Biochemist: The target is a bacterial thiamine diphosphokinase, or possibly one domain of it: MGEKKAVIALNGFLTGKKEDYQKYIRDIDLVIGADGGALLLKKINVIPDLVIGDFDSLTESELNFFKKQGVTIRKYPVEKDETDGELALNYCIEKGYGIVYFIGALGGRVDQQLANIFLLEMANRYGVKAIVKEPDEEIGLINDRLLIRDKQGARFSILPLDDRVSGVSLKGFKYPLKNAILNRYKTRGISNKIVENKATVKVEKGLLMYIISEE

The starting design is a 69-residue minibinder: MTEDEKFMKIIKTFLEDQLKEPSASKEEVLRRAVKNAKSQLEPETFEKLAQQMKKESPAAYELMKRLLQ

Predicted structure:
Amino acid sequence: MGEKKAVIALNGFLTGKKEDYQKYIRDIDLVIGADGGALLLKKINVIPDLVIGDFDSLTESELNFFKKQGVTIRKYPVEKDETDGELALNYCIEKGYGIVYFIGALGGRVDQQLANIFLLEMANRYGVKAIVKEPDEEIGLINDRLLIRDKQGARFSILPLDDRVSGVSLKGFKYPLKNAILNRYKTRGISNKIVENKATVKVEKGLLMYIISEE
Amino acid sequence: MTEDEKFMKIIKTFLEDQLKEPSASKEEVLRRAVKNAKSQLEPETFEKLAQQMKKESPAAYELMKRLLQ
């Protein structure tokens, strides 16, 4: 029995075809629309299990559409500092969803994109494996190791999230590393390339962000 | 409230929820969360906040101790 998986749709852009996202959702235990993210799900013919937020981005007609489809609506007051994405992630943590995919996290305003990406660090802090997942973009975190399959030719970047991240090894990349040290304010590890069908990342101490970009 | 205090209060809440409505999936998430708290906080800070949790919610504290083993 594997970990429970959730998808959270955020209020950015979907960059792929609806069929791509429908494949992601096929084996998902919970689908959440975070406020306007529910409308992205509607656009790709996915009915969420749950819509969370203060609903300042949804009309009454749109909310009623979801209600008629049997969607659970969780409204939160605007008395706290949390974003709708953060509220959706909190729900997943509370209910024991150990794996969370974010769609619609990218595009639009830079401040919103950065906030969405920082949800990955929040998830990690509370024991959730979270990934921003678009057809051509994947963003995740590594604190031990990552195995990448079938991404030959993709651009690969790593960014340290601690001041120092040590024991960094990259195998299967154009620019390999062996037991390297990455410092947070340096750009070592940007714009690498996956060159093998199986590529591995190892980290002995610290937290890395990785970005896989396909063309 | 400091960020470390917020972190541990939230963990306490999740531990209490696990005690009230147990599930294996929540326990695995919590195991990673409590291990992260112990490794990321300064040892003295972790111990101080863990003792605070013990006073506020002895059962949550005991669950956290078990998950750290």
């Amino acid at each position: 029995m594997g970990e429970k998986k959730a998808v959270i749709a955020l209020n950015g852009f979907l960059t792929g075809k609806k069929e791509d996202y429908q494949k992601y959702i096929r084996d998902i235990d919970l689908v959440i629309g975070a406020d306007g993210g529910a409308l992205l799900l509607k656009k790709i013919n996915v009915i969420p299990d749950l819509v969370i937020g203060d609903f300042d981005s949804l009309t009454e007609s749109e909310l009623n559409f979801f209600k008629k489809q049997g969607v659970t609506i969780r409204k939160y007051p605007v008395e706290k500092d949390e974003t709708d994405g953060e509220l959706a992630l909190n729900y997943c943590i509370e209910k024991g969803y150990g794996i969370v995919y974010f769609i619609g996290a990218l595009g639009g305003r830079v401040d919103q994109q950065l906030a969405n990406i920082f949800l990955l660090e929040m998830a990690n802090r509370y024991g959730v494996k979270a990934i921003v997942k678009e057809p051509d973009e994947e963003i995740g975190l590594i604190n031990d190791r990552l195995l990448i399959r079938d991404k030959q030719g993709a651009r690969f970047s790593i960014l340290p999230l601690d001041d120092r991240v040590s024991g960094v090894s990259l195998k299967g990349f154009k620019y390999p590393l062996k037991n390297a040290i990455l410092n947070r304010y340096k750009t070592r590890g940007i714009s690498n390339k996956i060159v093998e069908n199986k590529a591995t990342v190892k980290v002995e101490k610290g937290l890395l962000m990785y970005i896989i970009s396909e063309e | 409230m400091t960020e470390d205090e917020k972190f541990m209060k939230i963990i306490k809440t999740f531990l209490e929820d696990q005690l009230k409505e147990p599930s294996a999936s929540k326990e695995e998430v919590l195991r990673r969360a409590v291990k992260n708290a112990k490794s990321q906080l300064e040892p003295e800070t972790f111990e101080k906040l863990a003792q605070q949790m013990k006073k506020e919610s002895p059962a949550a504290y005991e669950l956290m101790k078990r998950l750290l083993q």

Where does it sit?

Structural biologist: Every structure and binding effect here is computed, not measured. The binder lies against the target's helical residues Ile93 and Asn124 to Tyr126 and their neighbouring loops. In binder helix 1, Phe7, Ile10, Ile11 and Phe14 gather around target Tyr126. In helix 2, Ser25, Lys26 and Val29 meet target Gly96, Ala33 touches Tyr126, Arg32 forms a salt bridge with target Glu3, and Asn36 hydrogen-bonds to the backbone of target Asn124.

Biochemist: Can I order the binder variant p.Lys26Asn/p.Arg32Lys without worrying about losing binding?

Structural biologist: No, predicted binding drops sharply. Binder Lys26 rests on target Lys95 and Gly96, while Arg32 pairs with target Glu3 and hydrogen-bonds to the Gly127 backbone. The variant cannot be placed reliably. Lysine keeps arginine's charge but lacks its flat, branched hydrogen-bonding group, which may matter, though either substitution could be responsible. The start remains the working design.

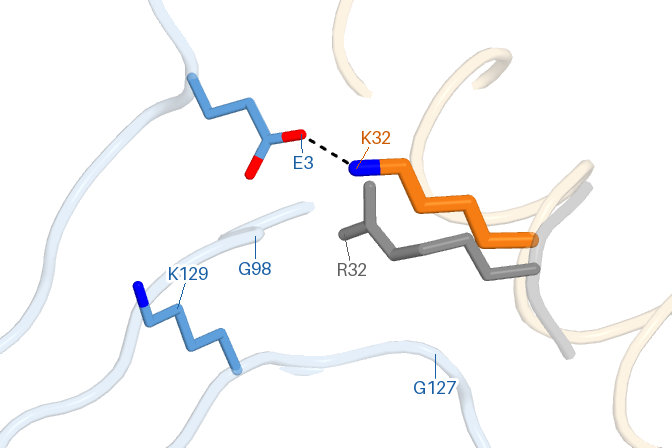
Binder p.Arg32Lys, with the old side chain in gray, the new in orange, and target Glu3, Gly98, Gly127 and Lys129 in blue. In every panel, a dashed line is a polar contact in that particular model; a bond that most other predictions lack is treated as absent in the text.

Biochemist: What does p.Phe7Tyr/p.Ile10Val/p.Val29Arg do to affinity?

Structural biologist: It raises predicted affinity, and this becomes the working design. Binder Tyr7 keeps the ring's packing and adds a hydrogen bond to the backbone of target Arg125, while the smaller Val10 still meets target Tyr126. Where Val29 simply lay against target Gly96 and Gly127, Arg29 hydrogen-bonds to the backbones of target Ile93 and Tyr126. Exposed carbonyls plausibly welcome these donors, but no single substitution can take the credit.

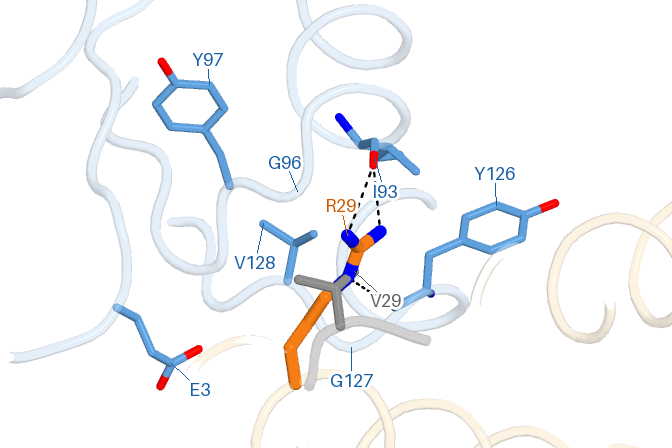
Binder p.Val29Arg with target Ile93, Gly96, Tyr126 and Gly127.

Biochemist: Is p.Arg29Lys/p.Ala33Lys/p.Gln40Glu likely to strengthen binding?

Structural biologist: No, it is predicted to weaken it greatly. It replaces the binder's backbone-bonding Arg29, the small Ala33 against target Tyr126, and Gln40, which hydrogen-bonds to target Arg125. No dependable arrangement emerges, so crowding by Lys33 is only a guess.

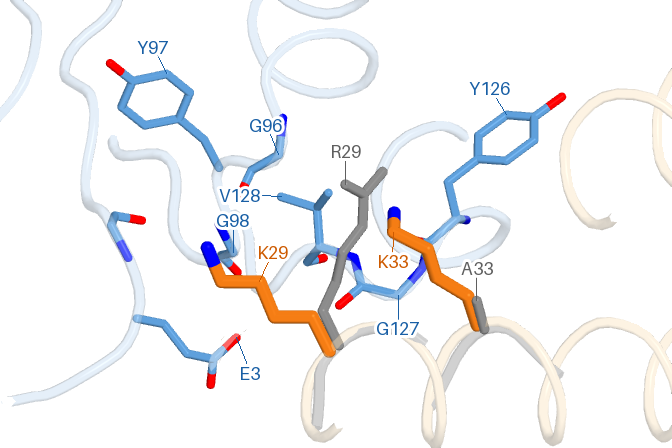
Binder p.Arg29Lys/p.Ala33Lys laid onto the earlier pose, with target Gly96, Tyr126 and Gly127.

Biochemist: Briefly, how does p.Ala24Pro/p.Arg29Val/p.Gln40Asp change binding?

Structural biologist: It erodes modelled binding. Binder Val29 touches target Gly127 but cannot make arginine's hydrogen bonds, and the shorter Asp40 loses target Arg125. Binder Asn36 also loses bonds to target Asn124 and Asn143. Those losses could explain the decline. Binder position 24 has no lasting contact either way, although proline could affect helix 2.

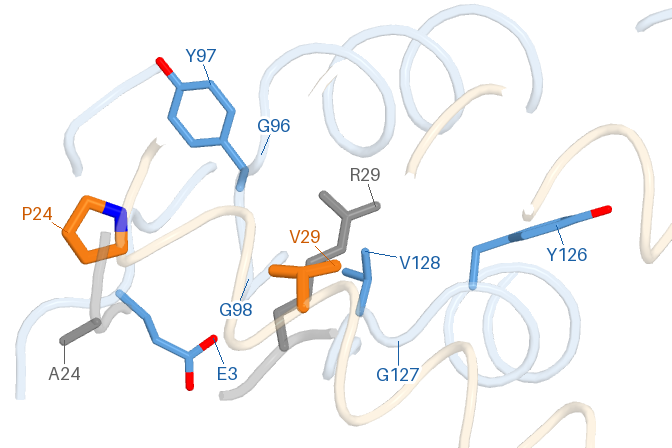
Binder p.Ala24Pro/p.Arg29Val with target Glu3, Gly96, Tyr126 and Gly127.

Biochemist: Can I order p.Val10Trp/p.Ala33Leu without risking binding?

Structural biologist: No, binding is expected to drop. Both larger side chains still meet target Tyr126, and Leu33 also reaches target Gly127, but binder Phe14 loses its packing against target Ile93 and Tyr126. The added bulk may push that ring away.

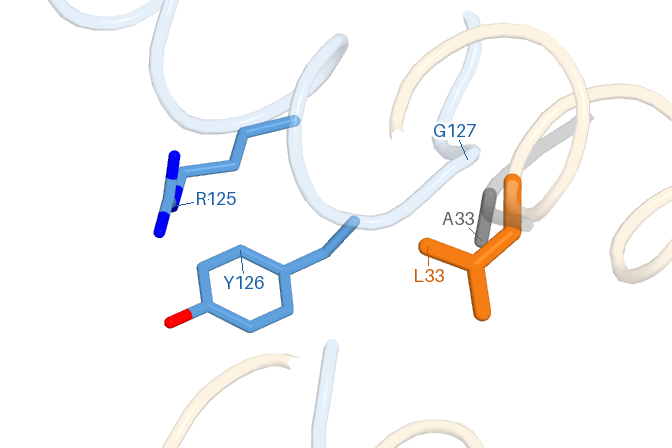
Binder p.Ala33Leu with target Arg125, Tyr126 and Gly127.

Biochemist: What happens to affinity with p.Arg32Asn/p.Gln40Glu?

Structural biologist: Computed affinity falls. Binder Asn32 touches target Asn143, giving up arginine's salt bridge to Glu3 and its bond to the Gly127 backbone. The binder shifts, and its Phe14 moves from target Ile93 and Tyr126 to Gly96 and Tyr97. New salt bridges, from binder Glu40 to target Arg125 and binder Lys6 to target Glu94, apparently do not compensate.

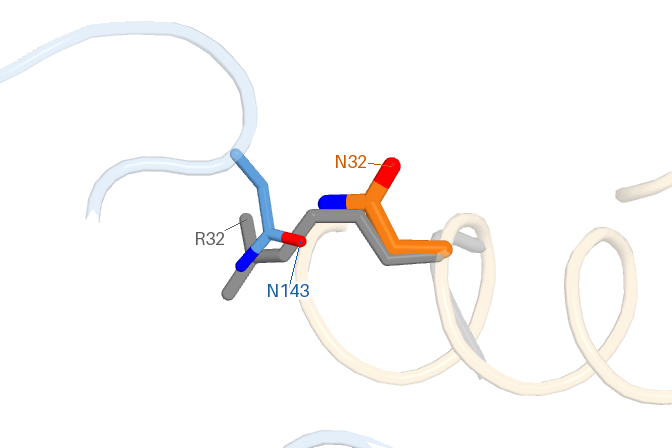
Binder p.Arg32Asn with target Asn143, the old binder laid onto the new pose.

Biochemist: Is p.Phe14Leu/p.Arg32Lys likely to tighten binding?

Structural biologist: No, the prediction is weaker binding. Binder Leu14 only grazes target Ile93 and Gly96, and Lys32 only brushes target Gly127 and Asn143. Binder Arg29 takes over the salt bridge to target Glu3 but abandons its backbone bonds to Ile93 and Tyr126. That suggests the two arginines do separate jobs that one cannot cover.

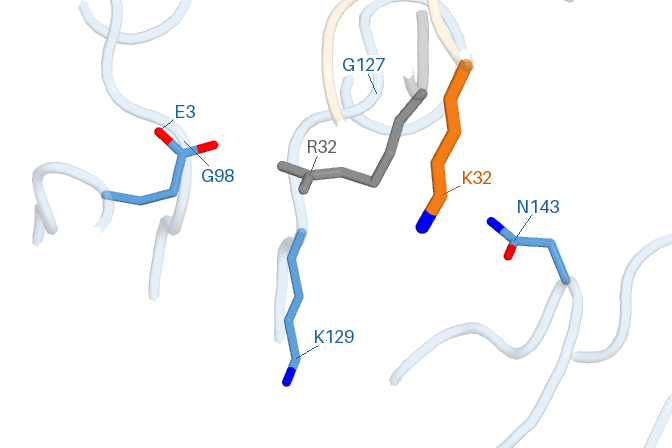
Binder p.Arg32Lys with target Glu3, Gly127, Lys129 and Asn143.

Biochemist: How does p.Tyr7Asn/p.Arg32Lys affect binding?

Structural biologist: It severely erodes predicted binding, and no convincing complex forms. Binder Asn7 is probably too short to cover target Arg125 and Tyr126 as tyrosine does, while the arginine linking target Glu3 and Gly127 is removed again.

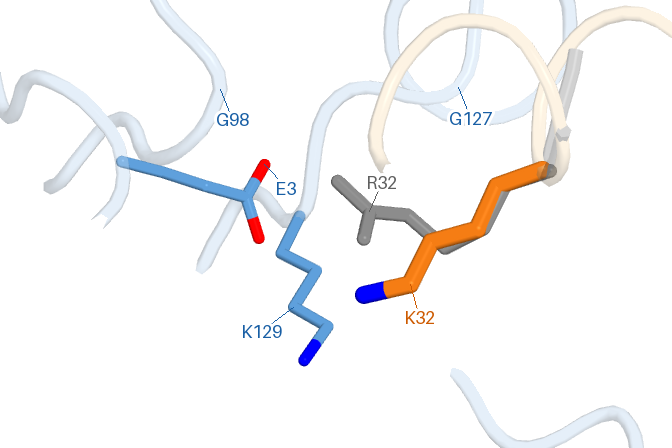
Binder p.Arg32Lys laid onto the earlier pose, with target Glu3, Gly98, Gly127 and Lys129.

Biochemist: Could I order p.Ser25Glu/p.Asn36Lys and expect to keep binding?

Structural biologist: No, modelled binding declines. Binder Ser25 touches target Glu3, whereas Glu25 finds no stable partner, perhaps through charge repulsion. Binder Lys36 merely skims target Asn124 and Arg125, in place of asparagine's hydrogen bonds to Asn124 and Asn143. The binder also shifts, and its Arg29 loses its bonds to the target backbone.

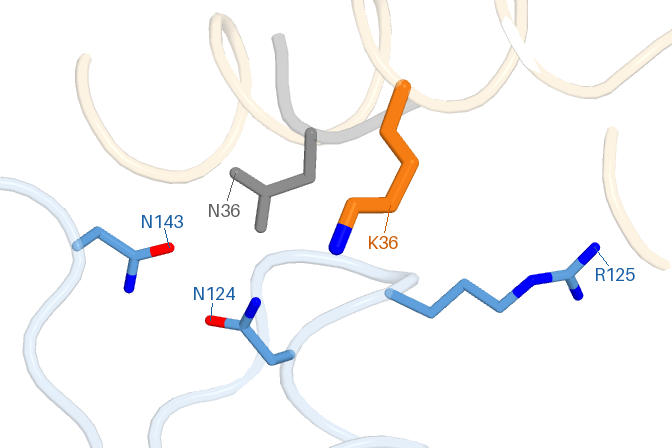
Binder p.Asn36Lys with target Asn124, Arg125 and Asn143.

Biochemist: What does p.Tyr7Glu/p.Arg29Tyr/p.Arg32Leu do to affinity?

Structural biologist: It lowers predicted affinity greatly, leaving the binder's placement uncertain. All three original side chains hydrogen-bond to the target backbone. Glutamate and leucine cannot donate such bonds, and tyrosine has a different geometry from arginine, so lost donors are a plausible cause.

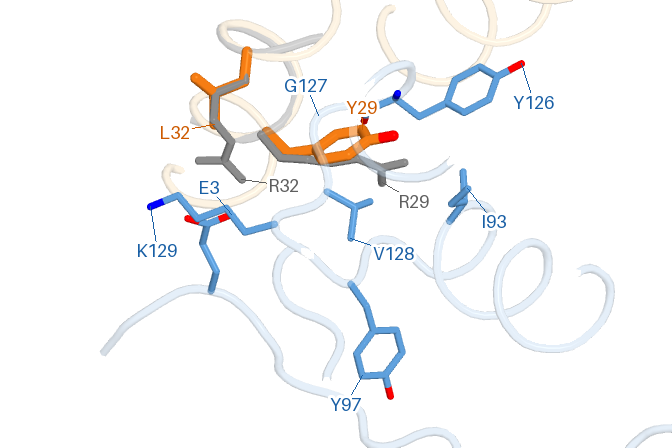
Binder p.Arg29Tyr/p.Arg32Leu laid onto the earlier pose, with target Glu3, Ile93, Tyr126 and Gly127.

Biochemist: Is p.Tyr7Arg/p.Asp17Asn likely to strengthen binding?

Structural biologist: Yes, the predicted gain is large, and both substitutions join the working design. Binder Arg7 keeps tyrosine's backbone bond to target Arg125 and its packing against Arg125 and Tyr126, despite bringing positive charges together. Binder position 17 makes no persistent contact before or after. Binder Gln40 gains a bond to target Asn124, while Arg29 loses its bond to target Tyr126. These modest changes do not explain so large a gain.

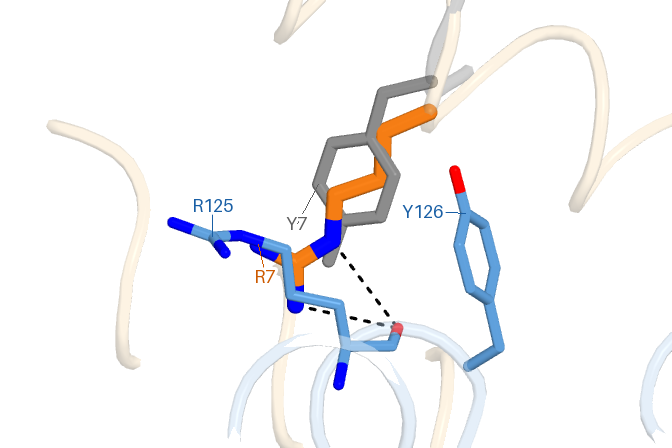
Binder p.Tyr7Arg with target Arg125 and Tyr126.

Biochemist: Explain briefly how p.Ser25Arg/p.Lys26Ala changes binding.

Structural biologist: It boosts computed binding, and both are carried forward. Binder Ser25 simply touches target Glu3. Arg25 lies against target Met1 and Lys4, hydrogen-bonds to the Gly2 and Glu3 backbones, and forms a salt bridge with target Asp29. Binder Ala26 gives up only faint contact with target Lys95 and Gly96, and binder Arg29 regains its bond to target Tyr126. Arginine's reach and charge seem to suit the target's N-terminus, though its effect is not isolated.

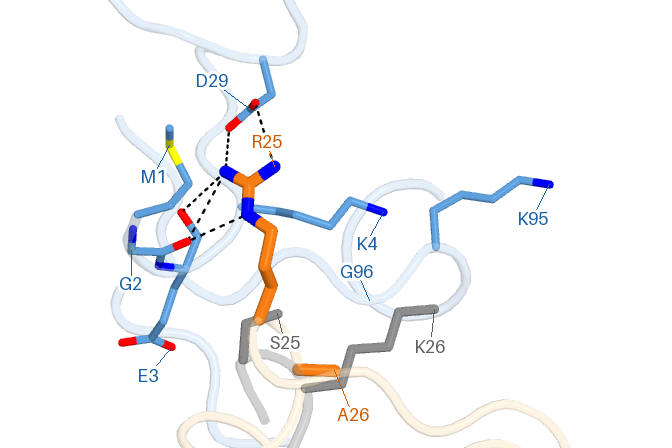
Binder p.Ser25Arg/p.Lys26Ala with target Met1 to Lys4, Asp29, Lys95 and Gly96.

Biochemist: Can I order p.Val10Ile/p.Arg25Ala without losing binding?

Structural biologist: No, expected binding drops. Binder Ile10 meets target Tyr126 as valine does. Ala25 touches only target Glu3, losing arginine's backbone bonds and salt bridge, and binder Glu28 loses contact with Glu3. This supports a role for Arg25, although position 10 changes too.

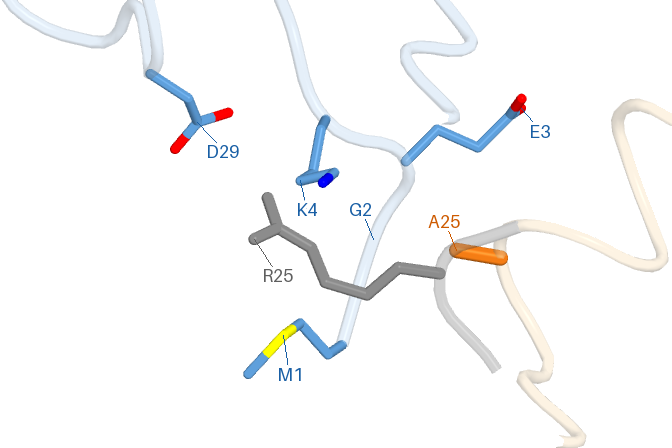
Binder p.Arg25Ala with target Met1 to Lys4 and Asp29.

Biochemist: How does affinity respond to p.Val10Leu/p.Gln40Lys?

Structural biologist: Predicted affinity falls steeply, with no trustworthy bound structure. Binder Val10 sits against target Tyr126, and Gln40 hydrogen-bonds to target Asn124. Leucine may fit differently, or Lys40 may be repelled by target Arg125, but the contacts cannot settle it.

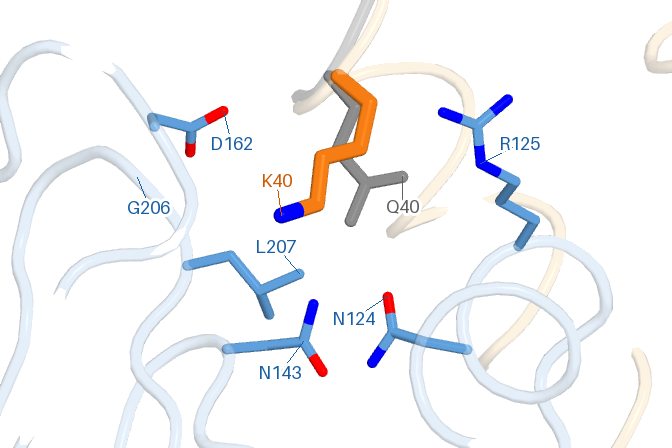
Binder p.Gln40Lys laid onto the earlier pose, with target Asn124, Arg125, Asn143 and Leu207.

Biochemist: Is p.Phe14Leu/p.Ala33Leu likely to improve binding?

Structural biologist: No, modelled binding is far weaker, and the binder has no well-defined position. Its Phe14 spans target Ile93 and Tyr126, and its Ala33 sits against that same tyrosine. Shrinking one while enlarging the other may spoil the fit. Each substitution has also appeared in another unfavorable variant.

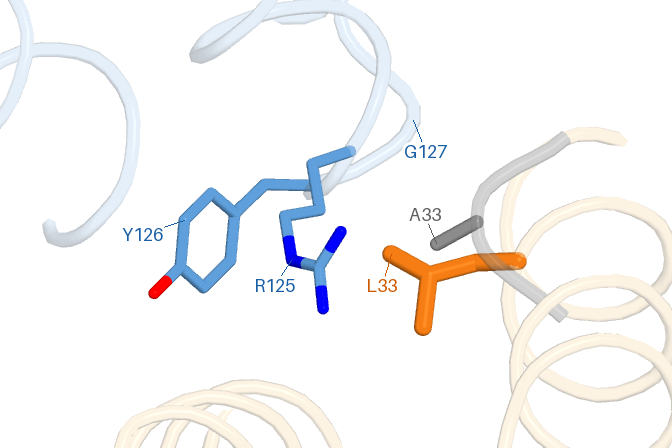
Binder p.Ala33Leu with target Arg125, Tyr126 and Gly127.

Biochemist: Which design comes out best overall?

Structural biologist: The one carrying p.Phe7Arg/p.Ile10Val/p.Asp17Asn/p.Ser25Arg/p.Lys26Ala/p.Val29Arg relative to the start. It is predicted to bind far better than the start, with a confidently modelled interface. Its sequence is: MTEDEKRMKVIKTFLENQLKEPSARAEERLRRAVKNAKSQLEPETFEKLAQQMKKESPAAYELMKRLLQ

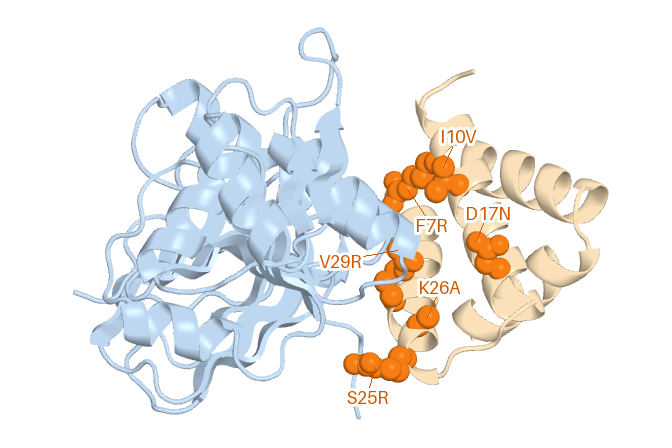
The final complex, with the target pale blue, the binder pale orange, and side chains that differ from the start as orange spheres.

Biochemist: What does this target want from a binder?

Structural biologist: The predictions favor hydrogen-bond donors that reach its exposed backbone. On binder helix 2, that means Arg25 for the target's N-terminus and Asp29, Arg29 for target Ile93 and Tyr126, and Arg32 for target Gly98, Gly127 and the charge of Glu3. On helix 1, position 7 favors a large donor, arginine or tyrosine, facing the backbone of target Arg125.

Around target Tyr126, they favor a compact Val10, an aromatic Phe14 and a small Ala33 on the binder, with the neutral amides Asn36 and Gln40 facing target Asn124. They disfavor bulk at binder positions 10 and 33, leucine at 14, acids at 7 and 25, charges at 36 and 40, and replacing Arg29 or Arg32, even with lysine. Because every variant combines substitutions, each preference remains an inference.